# Side-chain substitutions in a minibinder against a DUF2255 family protein

Target, a DUF2255 family protein from Microbacteriaceae: MASTFSDDELRTIGDEDEVVLTARRADGSLGPSATIWIVRVGDEVFVRSAYGSGNRWFARALRAGAGHVTIGAVSRDTVFEDASAGTAHPADAAAVDAAYHAKYDGHYPKQYVDPVVDAASHSATLRVLPA

Starting design, an 83-residue minibinder: MSKELEKEIKEFVKKTLKNEEFREVLKKNPPKTAFELLYLMKKYFFENGQEALMAKMDKLSKHREEFFKVLAKELKKVKKELQ

The two are predicted to dock like this:
């Protein structure tokens, strides 16, 4: 990995519930934001598209490969890599599931967690790296 | 109910109303009431995979009186901006 988040940034990513994620448009400007959940697995950082890959924010981020994230005090330009099951560099789906459960179970109803720890979400996963 | 709760609700609503894509929804379907605004927010969040916002809205809207007070106030501001 050429770029990694600092230990302080990883702590914030682990502690804060929400990321504001924006894909970069073809002209270099930032497009519409999405506010979603975010998890860490060690030094790696992941987001998932609930209910599969059909969400426009996911398609934009995957196509652009670049964007921006805000997580609490952390504000960084980012690279997005496809980490979906069946791709070249898939996430450890079970480890990412466990991270979502550890972070969000007990704080949010099961109906909001289930769509980010299922087969459809495994096929719609992004690895987030600092630019 | 605390000032911290009201501030959290206000920040949530303001952030949503600043989203460029959602603002286009509002232009096409100008809400007249806070209830109509809430409906459009829920629809937008669900249709666009904004699970964190759906979950947060579910928690915050349990404080109905304060939540709708903020929605109504912010709706007035947005109507002026969209005219």
């Amino acid at each position: 990995m050429a770029s990694t988040f600092s230990d302080d940034e990883l702590r914030t990513i682990g502690d804060e519930d929400e990321v504001v994620l924006t894909a970069r448009r073809a002209d270099g400007s930032l497009g519409p934001s999405a506010t979603i959940w975010i998890v860490r697995v060690g030094d790696e950082v992941f987001v998932r598209s609930a209910y599969g890959s059909g969400n426009r924010w996911f398609a934009r981020a995957l196509r652009a490969g670049a964007g921006h994230v805000t997580i609490g005090a952390v504000s960084r330009d980012t690279v997005f890599e496809d980490a979906s099951a069946g791709t070249a560099h898939p996430a450890d789906a079970a480890a990412v599931d466990a991270a979502y459960h550890a972070k969000y179970d007990g704080h949010y109803p099961k109906q909001y967690v289930d769509p980010v720890v299922d087969a459809a979400s495994h096929s719609a996963t992004l690895r987030v790296l600092p630019a | 109910m605390s000032k911290e709760l009201e501030k959290e609700i206000k920040e949530f609503v303001k952030k949503t109303l600043k989203n460029e894509e959602f603002r286009e929804v509002l232009k096409k379907n100008p809400p007249k009431t806070a209830f109509e605004l809430l409906y459009l927010m829920k629809k937008y969040f669900f249709e666009n995979g904004q699970e964190a916002l759906m979950a947060k809205m579910d928690k915050l809207s349990k404080h109905r009186e304060e939540f709708f007070k903020v929605l109504a106030k912010e709706l007035k501001k947005v109507k002026k901006e969209l005219q």

The site on the target includes the strand residues Ala34, Thr35 and Ile36, the aromatic residues Trp37, Tyr51, Trp57, Tyr108 and Tyr112, and the charged residues Glu18, Arg25, Arg56 and Arg60. The starting binder meets it in two regions. One spans binder residues 19 to 21, where helix 2 begins. The other, residues 48 to 56, runs from the end of helix 3 through a short loop into helix 4.

All structures and binding effects described here come from computation, not measurement. Each variant carries one substitution and is compared with the template, meaning the best design up to that point.

## The start of helix 4

The Glu51Lys variant is predicted to be a far worse binder of the target than the template. The binder's Glu51 packs against target Ile36 and Ala50, whereas the lysine variant cannot be placed on the target with confidence. A long, positively charged side chain may suit this nonpolar patch poorly, but there are no reliable contacts to confirm that.

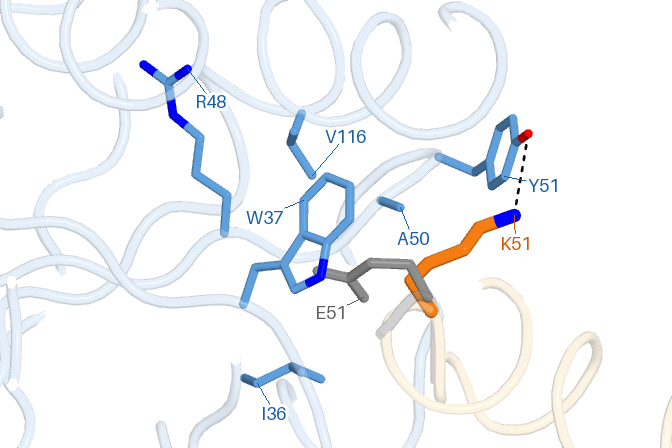
Glu51Lys near target Ile36, Trp37, Ala50 and Tyr51, with the old side chain in gray, the new one in orange and target residues in blue. Here and below, any dashes link polar atoms that lie close in one sampled model; the text counts only contacts that most of the models share.

Predicted affinity for the Ala55Gly variant goes down. The binder's alanine rests against target Tyr108 and Tyr112, which glycine scarcely reaches. Binder Gly49 also loses its backbone hydrogen bond to target Trp57, and Glu51 its contact with target Ala50. The methyl group probably both fills space between the rings and steadies the helix.

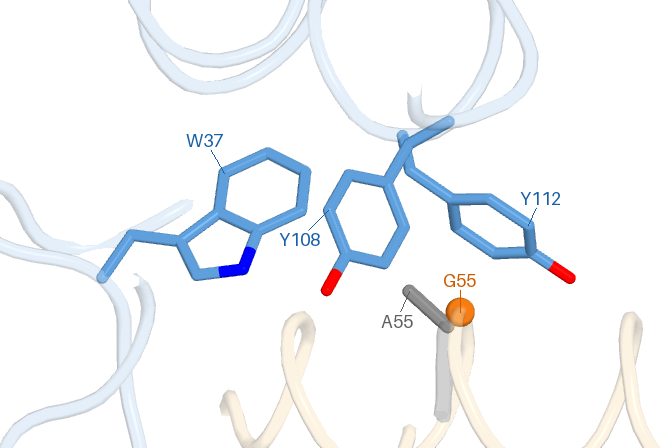
Ala55Gly with target Trp37, Tyr108 and Tyr112.

For the Leu53Phe variant, the modelled binding affinity holds roughly steady. Leucine packs against target Thr35, while the phenylalanine residue meets it through a hydrogen bond between backbones. The bond from binder Gly49 to target Trp57 is lost. The larger ring appears to add nothing useful, and Leu53 stays.

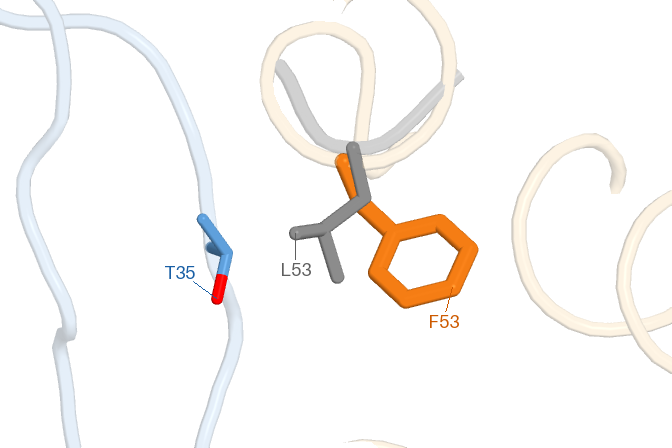
Leu53Phe beside target Thr35.

Against this target, the Ala52Ser variant is expected to bind far worse than the template. The binder's Ala52 nestles against target Ile36 and Trp37, and with serine no dependable binding arrangement emerges. A hydroxyl group may be costly in this close, largely nonpolar space.

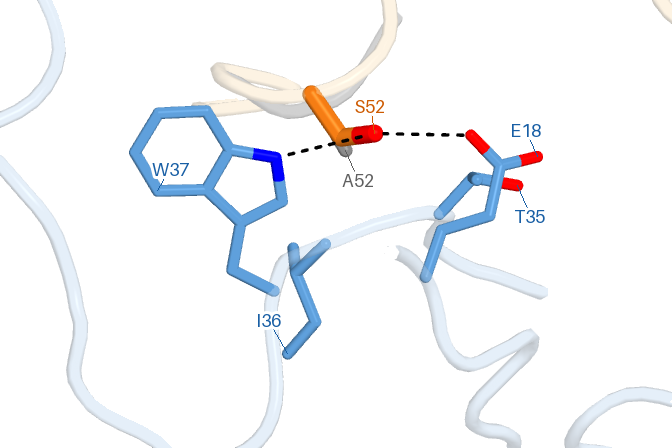
Ala52Ser with target Glu18, Thr35, Ile36 and Trp37.

Predicted affinity for the Ala52Gly variant stays about the same. Packing against target Ile36 and Trp37 gives way to a hydrogen bond between the glycine backbone and that of target Thr35. The position thus seems to tolerate losing a methyl group better than gaining a hydroxyl. The template keeps alanine.

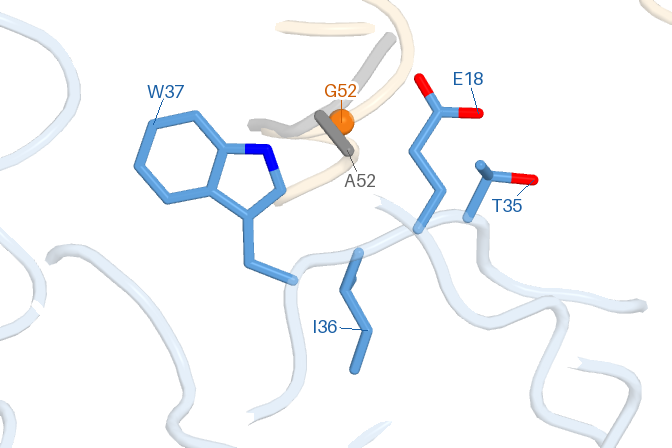
Ala52Gly with target Glu18, Thr35, Ile36 and Trp37.

For the Glu51Ile variant, the computed binding affinity improves, and it becomes the template. Glutamate touched target Ile36 and Ala50; isoleucine packs against Trp37, Ala50, Tyr51 and Tyr112. Binder Phe46 gains contact with target Tyr51 and binder Ala55 with target Trp37, although the Gly49 bond to target Trp57 is lost. A hydrocarbon side chain plausibly suits these aromatic surroundings better than either charge, since it sheds water at little cost.

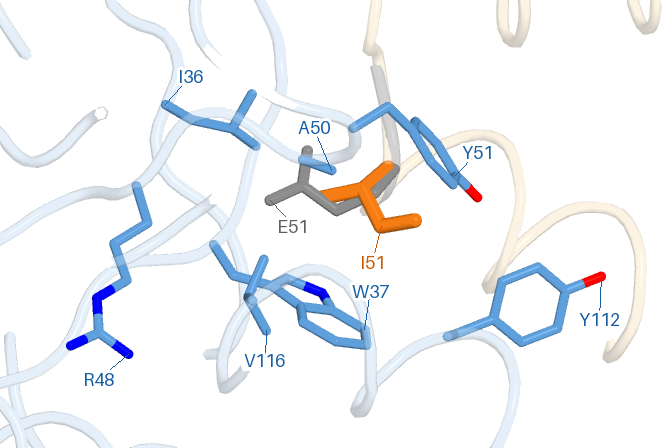
Glu51Ile among target Ile36, Trp37, Ala50, Tyr51 and Tyr112.

## The end of helix 3

The Asn48Ile variant is modelled as a far worse binder than the template. The binder's Asn48, hydrogen-bonded to target Arg56 in the starting design, now only grazes target Asn55 and Trp57, as does isoleucine. However, neighboring Gly49 loses the backbone hydrogen bond it makes to target Asn55 in this template. Asparagine often adopts backbone angles at helix ends that are difficult for isoleucine, so the substitution may distort the following loop.

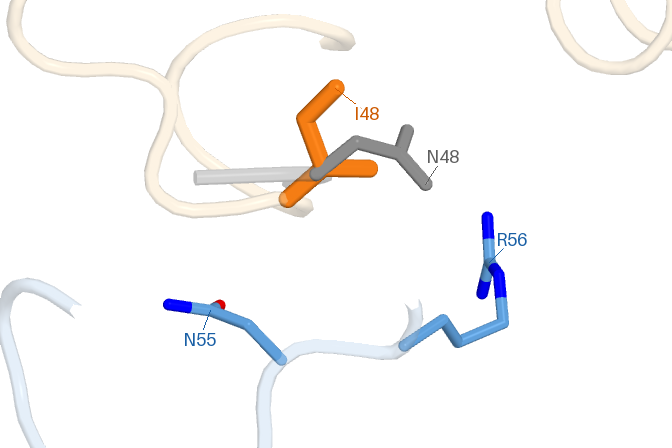
Asn48Ile near target Asn55 and Arg56.

## Helix 4 against the strand and aromatic residues

Predicted affinity for the Ala52Ser variant, now made on the Ile51 template, drops sharply. Alanine here contacts target Glu18, Thr35, Ile36 and Trp37. Serine keeps the last three and hydrogen-bonds to Glu18, while binder Asp58 loses a hydrogen bond to target Tyr112. The new bond apparently fails to repay the cost of fitting a hydroxyl into this space.

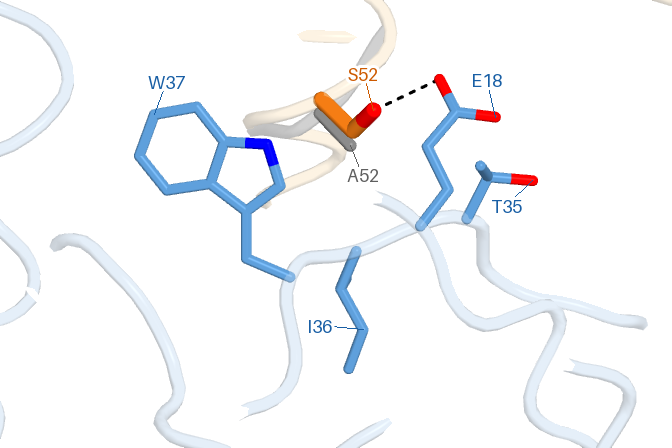
Ala52Ser with target Glu18, Thr35, Ile36 and Trp37.

For the Ala52Ile variant, the modelled binding affinity declines steeply. Isoleucine keeps alanine's partners and also reaches target Asp17 and Tyr108, but binder Ala55 parts from target Trp37, and binder Asp58 no longer packs against target Tyr112. The extra bulk probably props helix 4 away from the surface. Together, the variants at this position suggest room for no more than a methyl group.

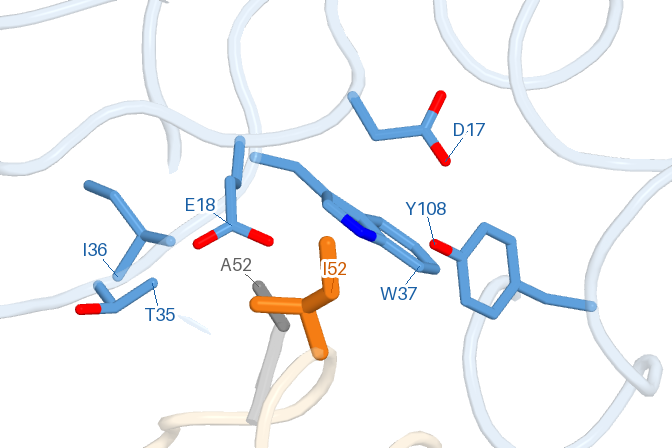
Ala52Ile with target Asp17, Glu18, Thr35, Ile36, Trp37 and Tyr108.

The Ile51Leu variant is predicted to bind the target less well than the template. Leucine retains contact with target Ala50, Tyr51 and Tyr112 but exchanges Trp37 for Pro115. Binder Ala52 also loses target Glu18 and Thr35, and binder Ala55 loses target Trp37. Because leucine and isoleucine are isomers, the position of the branch likely determines how well the helix seats.

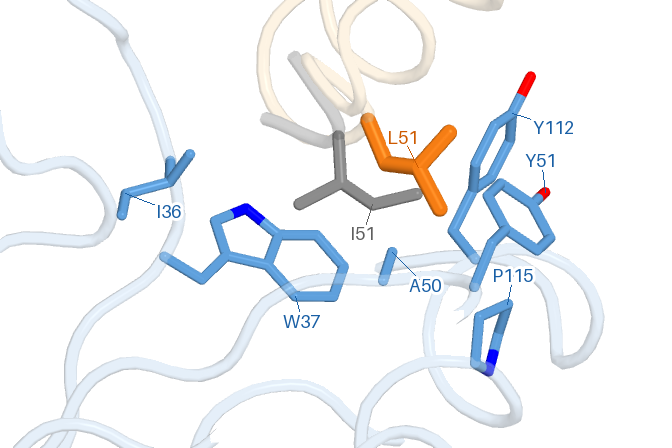
Ile51Leu among target Trp37, Ala50, Tyr51, Tyr112 and Pro115.

Predicted affinity for the Ile51Phe variant goes down. Of isoleucine's target partners, the ring keeps only Ala50 and Tyr51. Also lost are the salt bridge from binder Glu21 to target Arg60, the packing of binder Phe46 against target Tyr51, and the Gly49 bond to target Asn55. A rigid ring seems to fit poorly enough to shift the binder, so Ile51 remains.

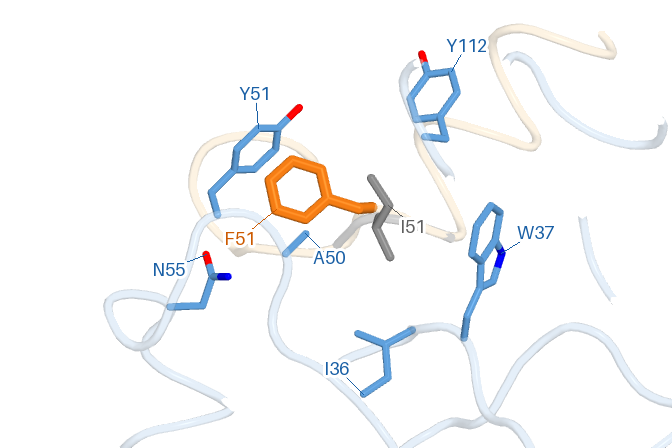
Ile51Phe among target Trp37, Ala50, Tyr51, Asn55 and Tyr112.

For the Leu53Ser variant, the computed binding affinity improves, and the substitution is carried forward. Leucine packed against target Thr35, which serine only brushes. Binder Glu21 gains a salt bridge to target Arg56, while binder Gln50 loses its hydrogen bond to the Thr35 backbone. The local contacts do not explain the gain, but along with the phenylalanine result they suggest that bulk here is dispensable.

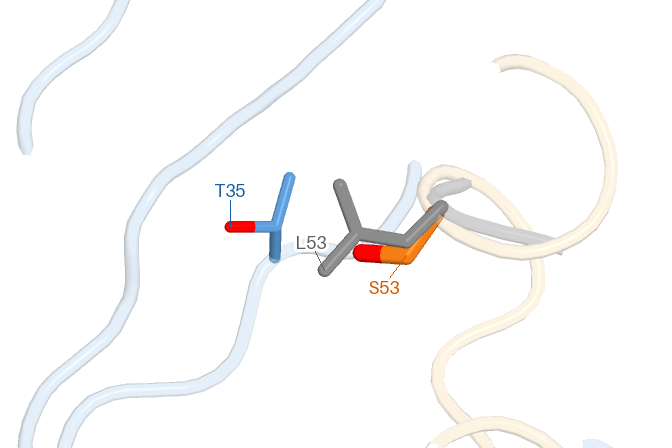
Leu53Ser beside target Thr35.

## The connecting loop and the charged rim

The Gln50Leu variant is expected to be a better binder than the template, and replaces it. The binder's glutamine packed against target Ala34, whereas leucine lightly touches Ala34, Thr35, Ile36 and Trp57. Binder Phe46 loses contact with target Tyr51, and binder Ala52 with target Glu18 and Thr35. These changes give no clear account of the gain. One possibility is that the amide, having lost its hydrogen bond, suited this mostly nonpolar spot less well than leucine does.

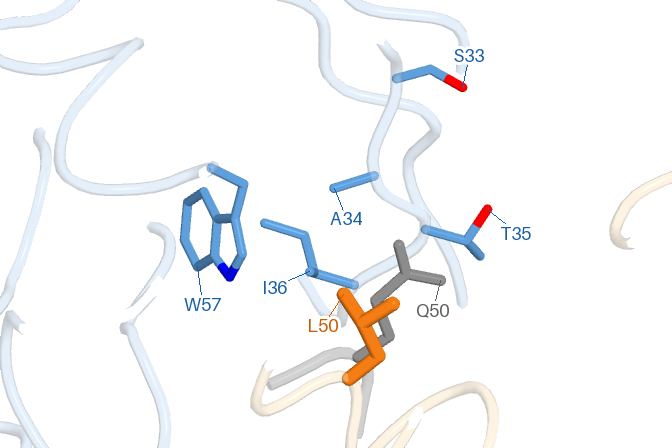
Gln50Leu with target Ser33, Ala34, Thr35, Ile36 and Trp57.

Predicted affinity for the Lys56Leu variant is essentially unchanged. The binder gives up its salt bridge from this position to target Glu18, and leucine makes only glancing contact with Glu18 and Tyr108. Meanwhile, binder Leu50 settles against target Ala34. The salt bridge may be worth little, or the new packing may offset its loss. Lys56 is retained.

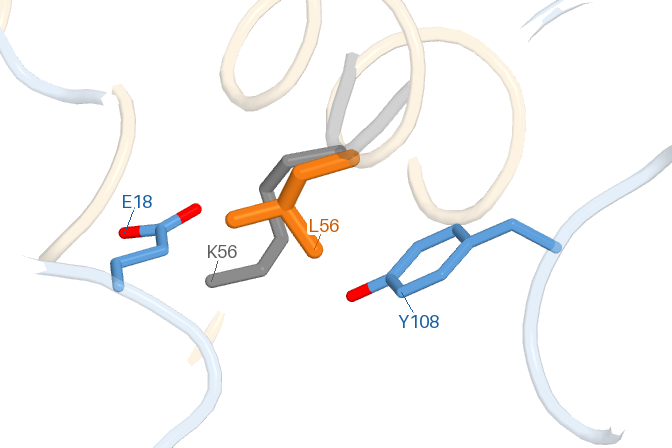
Lys56Leu near target Glu18 and Tyr108.

For the Gly49Val variant, the modelled binding affinity falls steeply. The binder's glycine hydrogen-bonds through its backbone to target Asn55, and with valine the complex has no reliable predicted structure. Glycine permits tight turns and close approaches, either of which a branched side chain could obstruct.

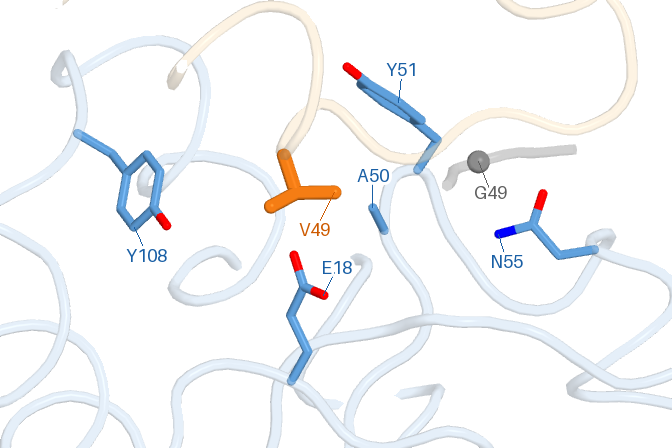
Gly49Val laid onto the template's pose, with target Glu18, Ala50, Tyr51, Asn55 and Tyr108.

The Glu21Lys variant is predicted to be a worse binder than the template. Both side chains pack against target Pro32, but the binder's glutamate also forms salt bridges with target Arg56 and Arg60. Lysine forfeits these and brings a positive charge close to Arg60, so lost attraction and added repulsion are the likely causes.

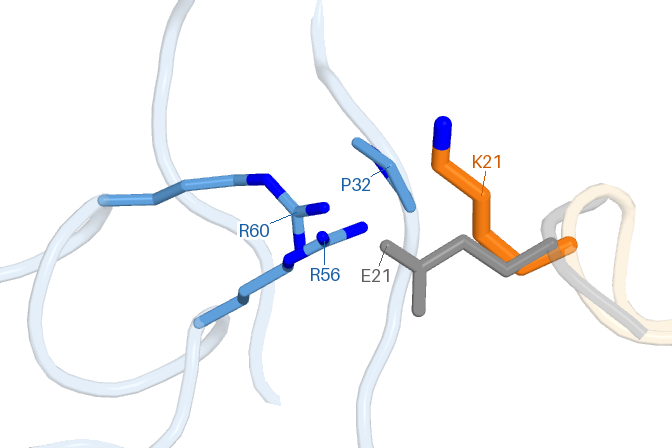
Glu21Lys with target Pro32, Arg56 and Arg60.

## The binder's periphery

Predicted affinity for the Gln83Lys variant stays about the same. Neither residue at the binder's C-terminus makes lasting contact with the target, so the added charge presumably has little to act on. The substitution is not adopted.

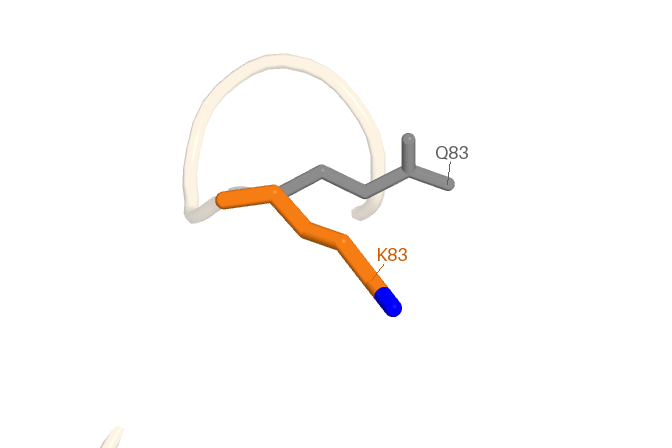
Gln83Lys, with no target residue close enough to be drawn.

For the Phe46Arg variant, the computed binding affinity holds roughly steady, and the template is kept. The binder's Phe46 has no persistent target contact in this template, and arginine makes none either. Binder Lys59 gains packing against target Tyr108 while binder Ala55 loses target Trp37, shifts that may cancel out.

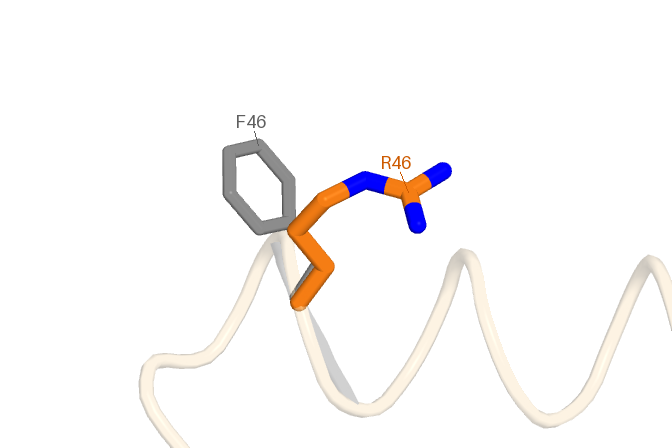
Phe46Arg, with no target residue close enough to be drawn.

## What the target wants from a binder

The best design overall carries Gln50Leu+Glu51Ile+Leu53Ser. It is predicted to bind far better than the starting design, with a confidently modelled interface.

Its sequence: MSKELEKEIKEFVKKTLKNEEFREVLKKNPPKTAFELLYLMKKYFFENGLIASMAKMDKLSKHREEFFKVLAKELKKVKKELQ

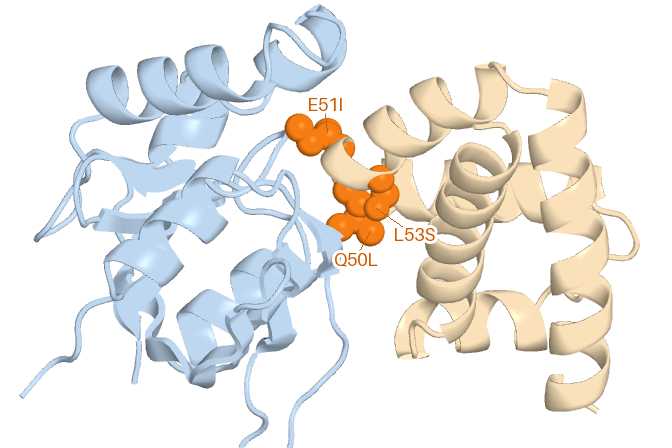
The whole final complex, with the target in pale blue, the binder in pale orange and the side chains that differ from the start as orange spheres.

The predictions favor a closely seated, nonpolar face on helix 4. Binder position 51 does best with isoleucine, which packs against target Trp37, Ala50, Tyr51 and Tyr112. Position 52 needs alanine or glycine against target Ile36 and Trp37, and position 55 prefers alanine to glycine against target Trp37, Tyr108 and Tyr112. Binder Met54 and Asp58 also contact target Tyr112, though neither was varied.

Leading into that helix, the predictions favor keeping binder Asn48 and Gly49, which appear to support the backbone hydrogen bond to target Asn55. Leucine at 50 and serine at 53 are preferred, for reasons the contacts leave uncertain.

At the rim, binder position 21 favors a negative charge facing target Arg56 and Arg60. Binder Lys15, Asn19 and Glu20 add polar contacts with target Glu18, Ser33 and Arg25, respectively, but their contributions are untested. Positions 46, 56 and 83 tolerate the substitutions tried.

The choices to avoid, according to the predictions, are a charge, leucine or phenylalanine at binder position 51, a hydroxyl or added bulk at 52, glycine at 55, β-branched side chains at 48 and 49, and a positive charge at 21.